# A nanobody against a fungal BolA-like protein

Our target is a BolA-like protein from fungi. The site we care about combines helices, strands and loops, with lysines on the helical side and hydrophobic side chains spread across it.

Here is the target: MLARLRPRSLRFYSTPSPPSGLSNNERALYQKLAKRFSPTALNVQDVSGGCGDFYAIVIASDEFKGLSKIKQHKLVNSALAEEIKSMHGLQLQTMLPGGK

And here is the starting binder, a nanobody: EVQLLESGGGEVQPGGSLRLSCAASGFTFSDYTMSWYRQAPGKQREWVSTIDQDGTPYYAESVKGRFTISRDNAKNTLYLQMSSLRAEDTAVYYCAAGRDYWFFGGGLLESFMDYWGQGTLVTVKP

Co-folded model of the target and the binder:
Amino acid sequence: MLARLRPRSLRFYSTPSPPSGLSNNERALYQKLAKRFSPTALNVQDVSGGCGDFYAIVIASDEFKGLSKIKQHKLVNSALAEEIKSMHGLQLQTMLPGGK
Amino acid sequence: EVQLLESGGGEVQPGGSLRLSCAASGFTFSDYTMSWYRQAPGKQREWVSTIDQDGTPYYAESVKGRFTISRDNAKNTLYLQMSSLRAEDTAVYYCAAGRDYWFFGGGLLESFMDYWGQGTLVTVKP
């Protein structure tokens, strides 16, 4: 059933829900990063065919302002410290909101 | 244009040592995870060693304790010091660079490597 049956032309929407079609592991990573960083853009993809060995993540957040790229990456890796124990690798792009 | 140029390959006796270099240009070297791969004739290319942007090294089990990877970001150069060489180390050694990639062990996904060198041959005589 269509989840947005009530017309709400003047409401402010909160942070968007995760995209449909994420695996359980992708969704868990997505939700954790969404909570920690309040990102304006977030993409999480298992690029190992569902094995959870390799992920590609793109994240835009005000939390990265004033930090070098390495420090931005370390903030994300620190937030995922437990999940990284089961990963082989992570490709990570961090950016400021609207900055691409 | 981007270049990765390997050098330092050659012939060596078993138990010997070689130092490979990979000179990089055309990109911001310090943003890249750098890796060495090798390919013996008739075999698949295999991962040897990786050093991340912070200088943390990782090694394949077959070379651990014998090879040392290092990087000099001021010279845009990656190194592999190989010691206690064995006949099975005979291969063409390739330098590879992956932007924004963090390696945590267990293996590398080659599709994360943006640039590859042309290779340098190491021959360990039986």
């Amino acid at each position: 059933m269509l989840a947005r049956l009530r017309p709400r032309s003047l409401r402010f929407y909160s942070t968007p829900s995760p995209p449909s079609g994420l695996s359980n592991n992708e969704r868990a990573l997505y939700q954790k990063l969404a909570k920690r960083f309040s990102p304006t853009a977030l993409n999480v993809q298992d690029v190992s065919g569902g094995c959870g060995d390799f992920y590609a993540i793109v994240i835009a957040s005000d939390e990265f302002k004033g930090l070098s790229k390495i420090k931005q990456h370390k903030l994300v890796n620190s937030a995922l410290a437990e999940e990284i124990k089961s990963m082989h690798g992570l490709q990570l792009q961090t950016m400021l909101p609207g900055g691409k | 244009e981007v270049q990765l140029l390997e050098s330092g390959g050659g012939e060596v006796q078993p138990g010997g040592s070689l130092r490979l270099s990979c000179a990089a240009s055309g990109f911001t070297f310090s943003d890249y995870t750098m890796s060495w791969y090798r390919q013996a004739p008739g075999k698949q290319r295999e991962w040897v060693s990786t050093i991340d942007q912070d200088g943390t090294p990782y090694y394949a089990e077959s070379v651990k304790g014998r090879f040392t990877i290092s990087r000099d970001n001021a010279k845009n150069t990656l190194y592999l010091q190989m010691s206690s060489l064995r006949a099975e180390d005979t291969a063409v050694y390739y330098c590879a660079a992956g932007r924004d990639y963090w390696f945590f062990g267990g293996g590398l996904l080659e599709s994360f490597m943006d640039y590859w060198g042309q290779g340098t041959l190491v021959t360990v005589k039986p």

Every structure and binding outcome here is a computed prediction, with nothing measured. Numbering runs sequentially along each chain, without an antibody scheme.

In the starting model, the binder's CDR3 loop lies along target residues H88 to L92 and reaches over to the target's V47 and F54. From CDR1 and CDR2, binder D31 and D54 form salt bridges with target K69 and K74, respectively. Each candidate is made from the best design so far, which we'll call the parent sequence, and is judged against it.

## Along CDR3

We begin with G107A, at a binder glycine that only grazes target F54 and H88. Introduced into this binder, it is a large setback for predicted binding. The model finds no reliable placement for the nanobody. Perhaps the loop, with its present neighbors, has trouble accommodating a methyl group, but such faint contacts don't explain the result. We keep the parent sequence.

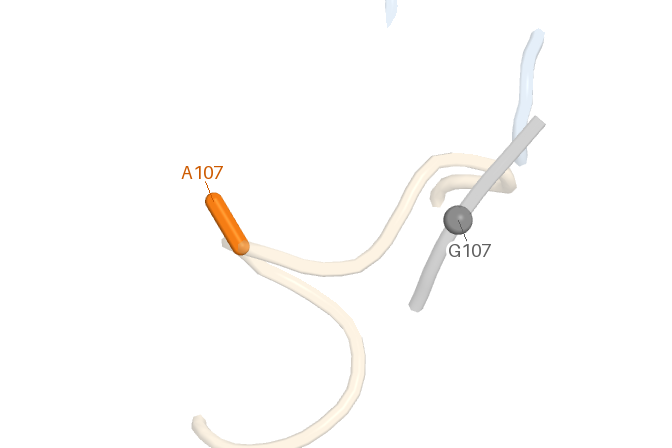
G107A is laid onto the earlier pose, with the old side chain gray and the new one orange; target residues, blue in other close-ups, are too distant to be drawn. The close-ups each come from a single predicted structure, whose polar contacts are dashed; the text counts only contacts that most of the models share.

Next is F112H. This phenylalanine rests against target V47, F54 and Q91. Here is the call: predicted binding is sharply down. No dependable pose emerges, and a likely reason is that histidine, smaller and more polar, makes a poor cover for a largely hydrophobic patch. F112 stays.

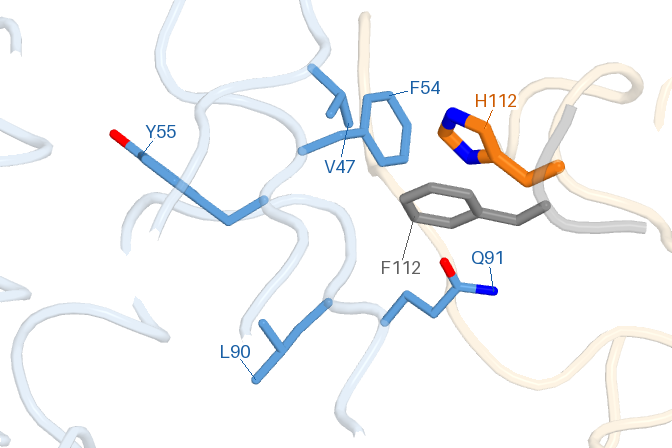
F112H is laid onto the earlier pose beside target V47, F54, Y55, L90 and Q91.

Now consider D100V. The aspartate forms a salt bridge with target K69, leans on H73, and shares a backbone hydrogen bond with L92. Following this mutation, the complex is predicted to be far less stable, and its geometry is uncertain. Valine has no charge to offer the lysine, which probably matters. We hold on to D100.

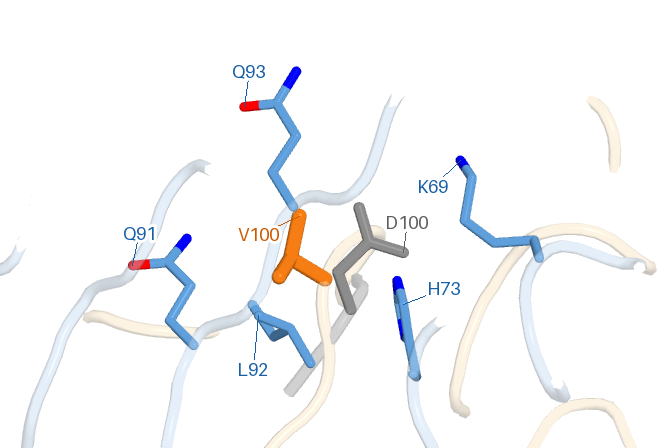
D100V is shown with target K69, H73, Q91, L92 and Q93.

The next candidate carries L108T, at a leucine that just brushes target F54. This mutation is an improvement for predicted binding. Threonine brushes F54 just as lightly, while contact with target L90 passes from binder Y101 to binder F112. That suggests the loop settles a little differently, so the benefit may be indirect. T108 joins the parent sequence.

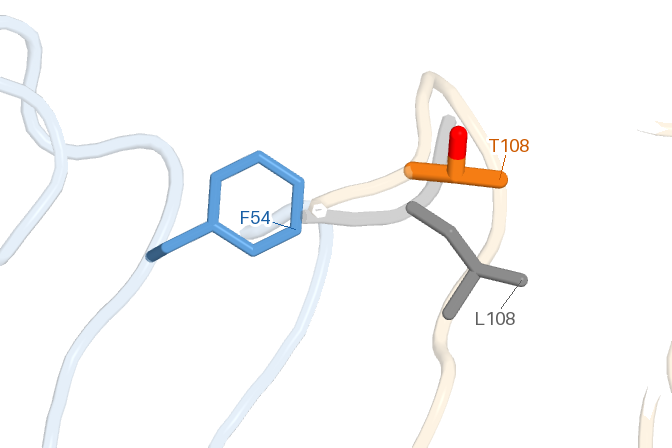
L108T appears next to target F54.

What about F104I? The phenylalanine nestles among target I84, M87, H88, G89 and L90, and its backbone hydrogen-bonds to that of H88. The call is that modeled binding is far down, with no trustworthy arrangement of the two chains. Isoleucine is hydrophobic too, so we can infer that this spot cares about shape as well as greasiness. We keep F104.

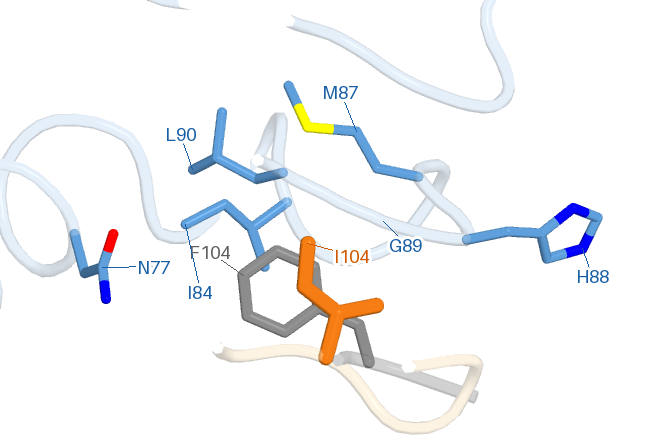
F104I sits among target N77, I84, M87, H88, G89 and L90.

## CDR2 and the middle of CDR3

Over in CDR2 we have Q53E, at a glutamine lying against target I70. Following the mutation, the modeled complex is much less stable. The binder takes a different pose, with the glutamate against target S68. One possible cause is that a negative charge between binder D52 and D54 crowds three acids together. The parent sequence stands.

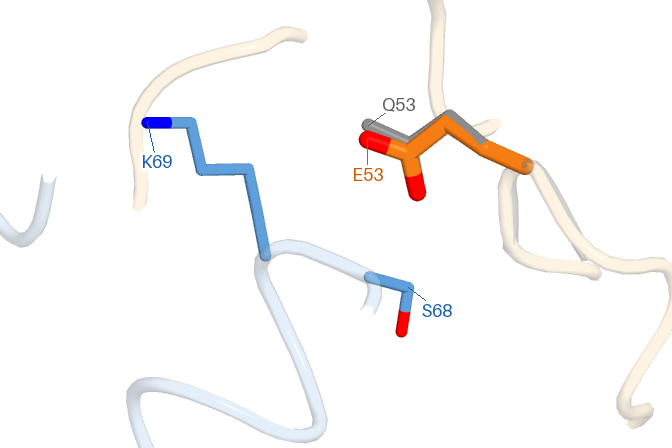
Q53E is shown near target S68 and K69, with the old binder laid onto the new pose.

With F104E we return to the ring held between target I84 and the stretch from M87 to L90. Introduced here, glutamate is a major setback for predicted binding. The model cannot place the binder with any certainty. Burying a charge among isoleucine, methionine and leucine would mean stripping away its water for little return, so that is a plausible cause. F104 remains.

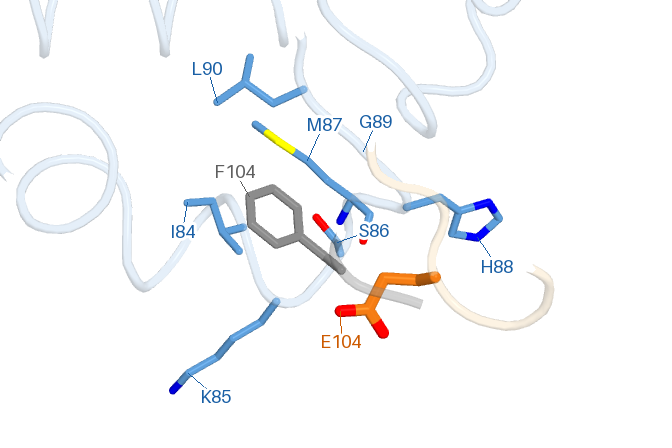
F104E is laid onto the earlier pose, alongside target residues I84 through L90.

Now three mutations arrive together: Q53M, G107A and L109F. In the parent sequence, Q53 contacts target I70, G107 skims target F54 and H88, and L109 rests on F54. Here is the call for the trio: predicted binding is up.

F109 now covers both V47 and F54 of the target, and A107 settles against H88. M53 only grazes target I70 and H73, and binder Y101 loses its contact with target G89. A larger aromatic surface on the hydrophobic patch is an appealing explanation, but we cannot credit any one mutation. Notice that G107A, so costly alone, is accommodated alongside T108, M53 and F109, so its effect appears to depend on context. All three mutations enter the parent sequence.

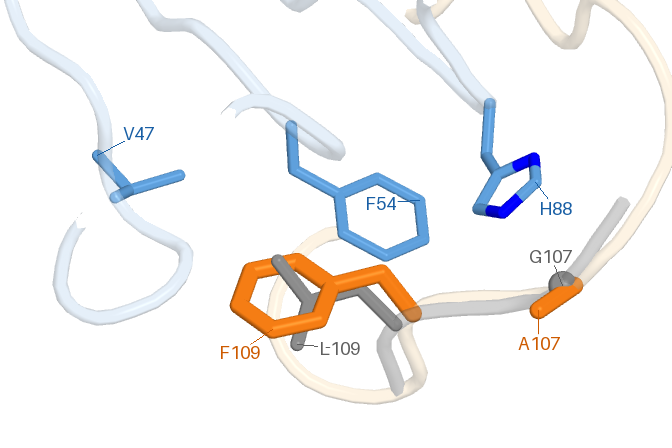
L109F and G107A are shown with target V47, F54 and H88.

## Between the target's helices and strand

On this new background comes F104I again, with the ring still contacting target I84 and M87 through L90. Following the swap, the complex is expected to be far less stable. Once more there is no convincing pose. Seeing this on two backgrounds strengthens the inference that a branched aliphatic chain cannot stand in for the flat ring. We leave it behind.

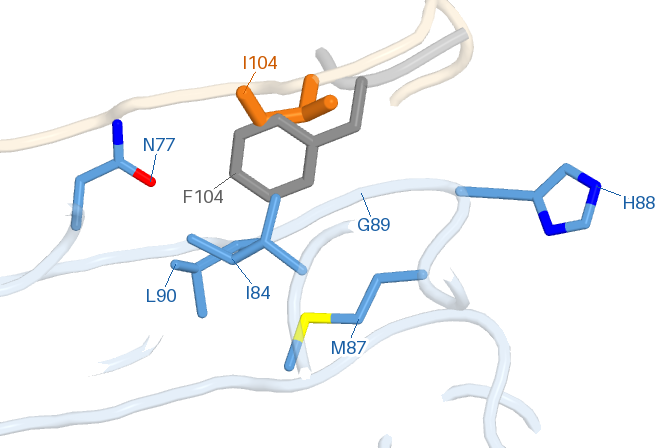
F104I is seen with target N77, I84 and M87 through L90.

Two residues back, we have W102I. The tryptophan lies against target I70 and H73, hydrogen-bonds to H73, and pairs its backbone with that of L90. In this binder, the mutation is a severe setback for computed binding, and the docking becomes unreliable. Isoleucine has neither an aromatic face nor a side-chain hydrogen bond, and either loss could be responsible. W102 stays.

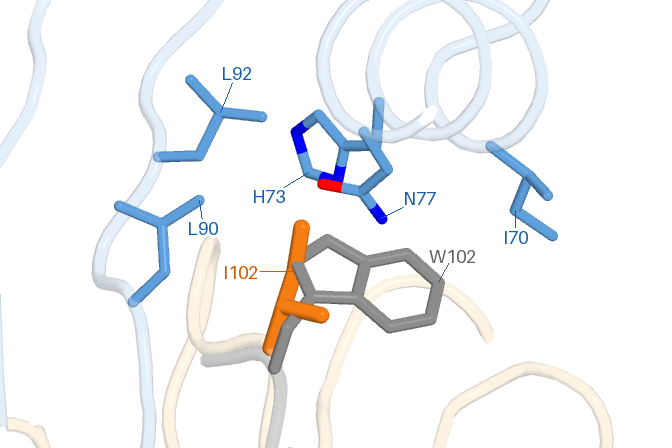
W102I is shown with target I70, H73, N77, L90 and L92.

Then comes M53P, where methionine makes only glancing contact with target I70 and H73. The call is that predicted binding is steeply down. Proline actually sits more closely against I70, so the contacts don't account for the loss. Its constrained backbone may distort CDR2. We retain M53.

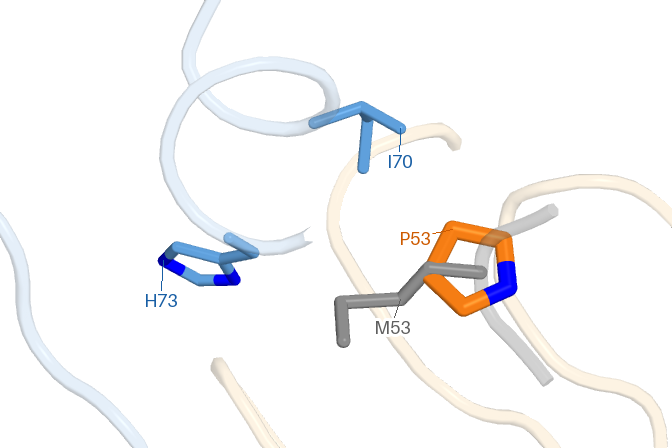
M53P appears beside target I70 and H73.

The next candidate combines D100N, F104P and A107G. The aspartate engages target K69, H73 and L92, the phenylalanine contacts I84 and M87 through L90, and the alanine rests on H88. Following these mutations, the predicted complex is much less stable, with no well-defined pose. We have removed a charge, replaced an aromatic ring with a residue lacking a backbone NH, and taken away a methyl group. Any of these could contribute, and none is carried forward.

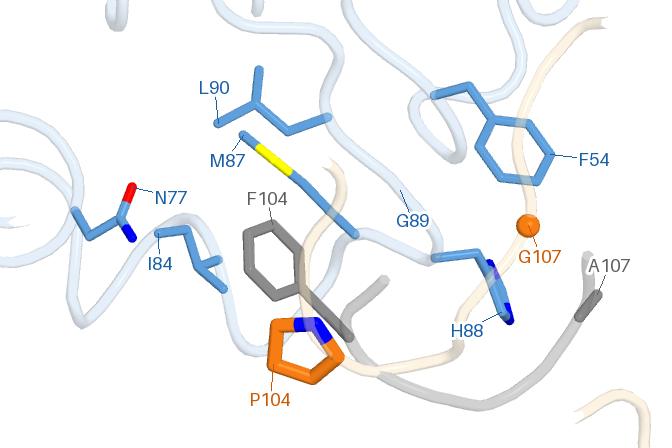
F104P and A107G are shown with target F54, N77, I84 and M87 through L90.

Suppose position 104 stays aromatic, with F104W. The phenylalanine's partners are again target I84 and M87 through L90. Introduced into the parent sequence, tryptophan is a large setback for predicted binding. The model offers no secure placement, and the double ring is probably too bulky. Since isoleucine and glutamate also fare badly, the site seems closely matched to phenylalanine, which we keep.

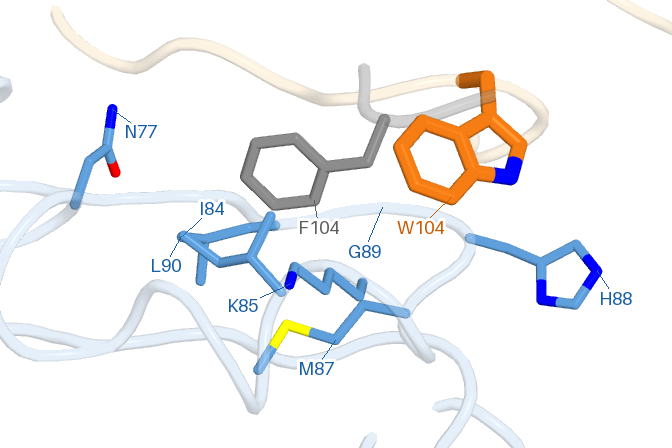
F104W is surrounded by target N77, I84, K85 and M87 through L90.

D100V now comes up on the current parent sequence, where the aspartate still bridges to target K69 and contacts H73 and L92. Here is the call: computed binding is far down. As before, the pose is unresolved. The mutations gathered elsewhere apparently cannot make up for this aspartate, so it stays.

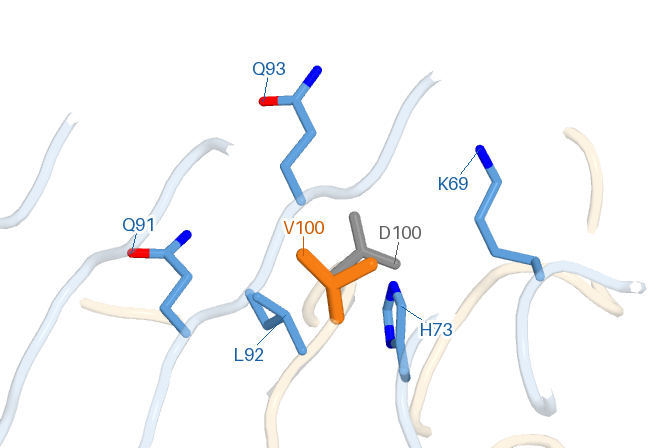
D100V is seen near target K69, H73 and Q91 through Q93.

Next, W102H replaces the tryptophan that spans target I70 and H73 and hydrogen-bonds to H73 and L90. Following this mutation, the complex is predicted to be less stable, though the drop is smaller than with isoleucine. Histidine keeps both hydrogen bonds, adds one to target N77, and lies against H73, L90 and L92. However, contact with I70 disappears, as does the salt bridge from binder D54 to target K74. A small hydrogen-bonding ring seems to do only part of tryptophan's job. We keep W102.

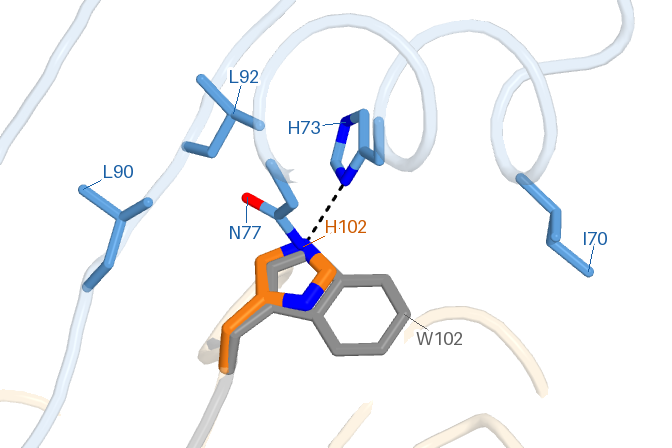
W102H is shown among target I70, H73, N77, L90 and L92.

## Beside target H88

Now take G105V. This binder glycine makes a hydrogen bond from its backbone to target H88. Introduced here, valine is a major setback for modeled binding, and no credible pose is found. Glycine can adopt backbone angles that other residues resist, and the loop may need that freedom, or may simply lack room. The parent sequence is unchanged.

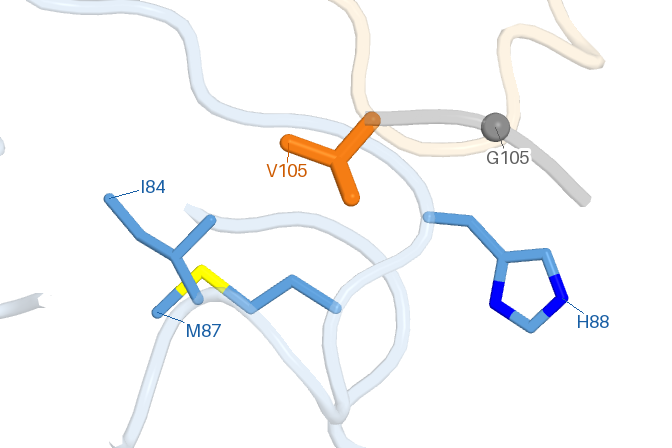
G105V appears with target I84, M87 and H88.

G105I replaces the same glycine, with the same bond to target H88. The call for isoleucine is that predicted binding is sharply down. Again the binder has no dependable placement. Both replacements branch right beside the backbone, which fits either explanation, though neither tells us how a small side chain would fare. G105 remains.

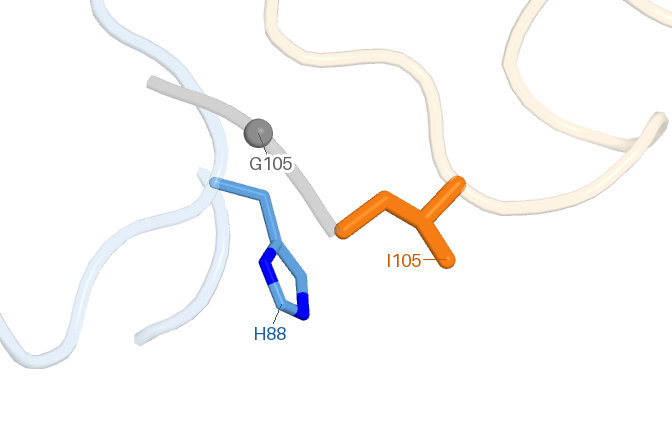
G105I is laid onto the earlier pose next to target H88.

## Aspartates in the binder's loops

With D100T, a neutral polar residue replaces the aspartate that pairs with target K69 and touches H73 and L92. Following the mutation, the modeled complex is far less stable, and its arrangement is unclear. A hydroxyl is apparently no substitute for the carboxylate. Threonine and valine share a branched shape as well as a lack of charge, however, so shape could also contribute. We keep D100.

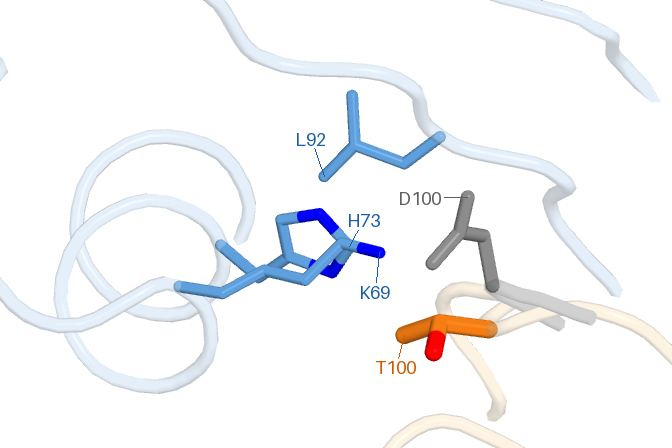
D100T is laid onto the earlier pose with target K69, H73 and L92.

In CDR2, D52N changes an aspartate that has no consistent contact with the target. Introduced into this binder, it is an improvement for predicted binding. Asparagine has no lasting contact either, so direct interactions don't explain the gain. Removing a charge near binder D54 might help the loop settle, but that is conjecture. N52 is carried forward.

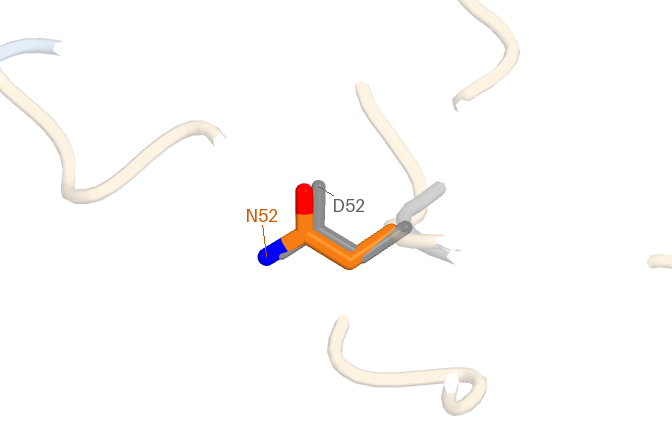
D52N is shown with no target residue near enough to be drawn.

## The interface as a whole

The best design in this series carries D52N, Q53M, G107A, L108T and L109F. Its predicted binding is far better than that of the starting binder, and its interface is modeled with confidence.

Here is its sequence: EVQLLESGGGEVQPGGSLRLSCAASGFTFSDYTMSWYRQAPGKQREWVSTINMDGTPYYAESVKGRFTISRDNAKNTLYLQMSSLRAEDTAVYYCAAGRDYWFFGGATFESFMDYWGQGTLVTVKP

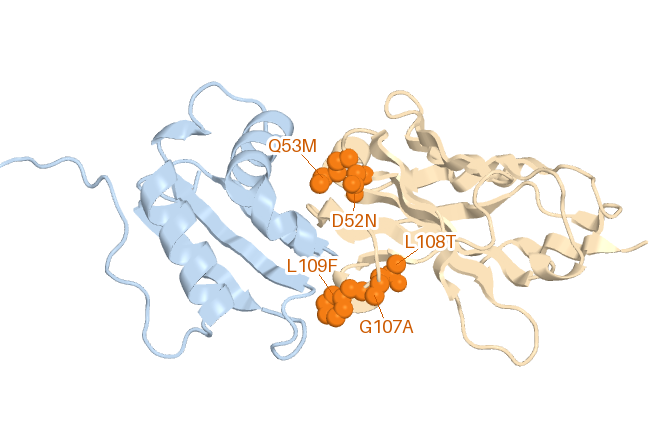
The whole final complex has the target in pale blue and the binder in pale orange, with side chains that differ from the start as orange spheres.

So what does this target want? The predictions favor a CDR3 whose backbone pairs with target L92, L90 and H88 through binder positions 100, 102 and 104. They favor aspartate at 100 for target K69, tryptophan at 102 for I70 and H73, and phenylalanine at 104 for the hollow around I84, M87 and L90, followed by glycine at 105.

Around that core, the favored design covers target V47 and F54 with phenylalanines at 109 and 112. Binder D31 and D54 meet the target's lysines, though neither is varied here. Threonine at 108 and asparagine at 52 each help in the models despite little or no direct contact, while M53, A107 and F109 are supported only as a group.

The predictions argue against valine or threonine at 100, smaller side chains at 102, any tested replacement at 104, branched residues at 105, histidine at 112, and glutamate or proline at 53. They favor keeping the core intact and adjusting the residues around it.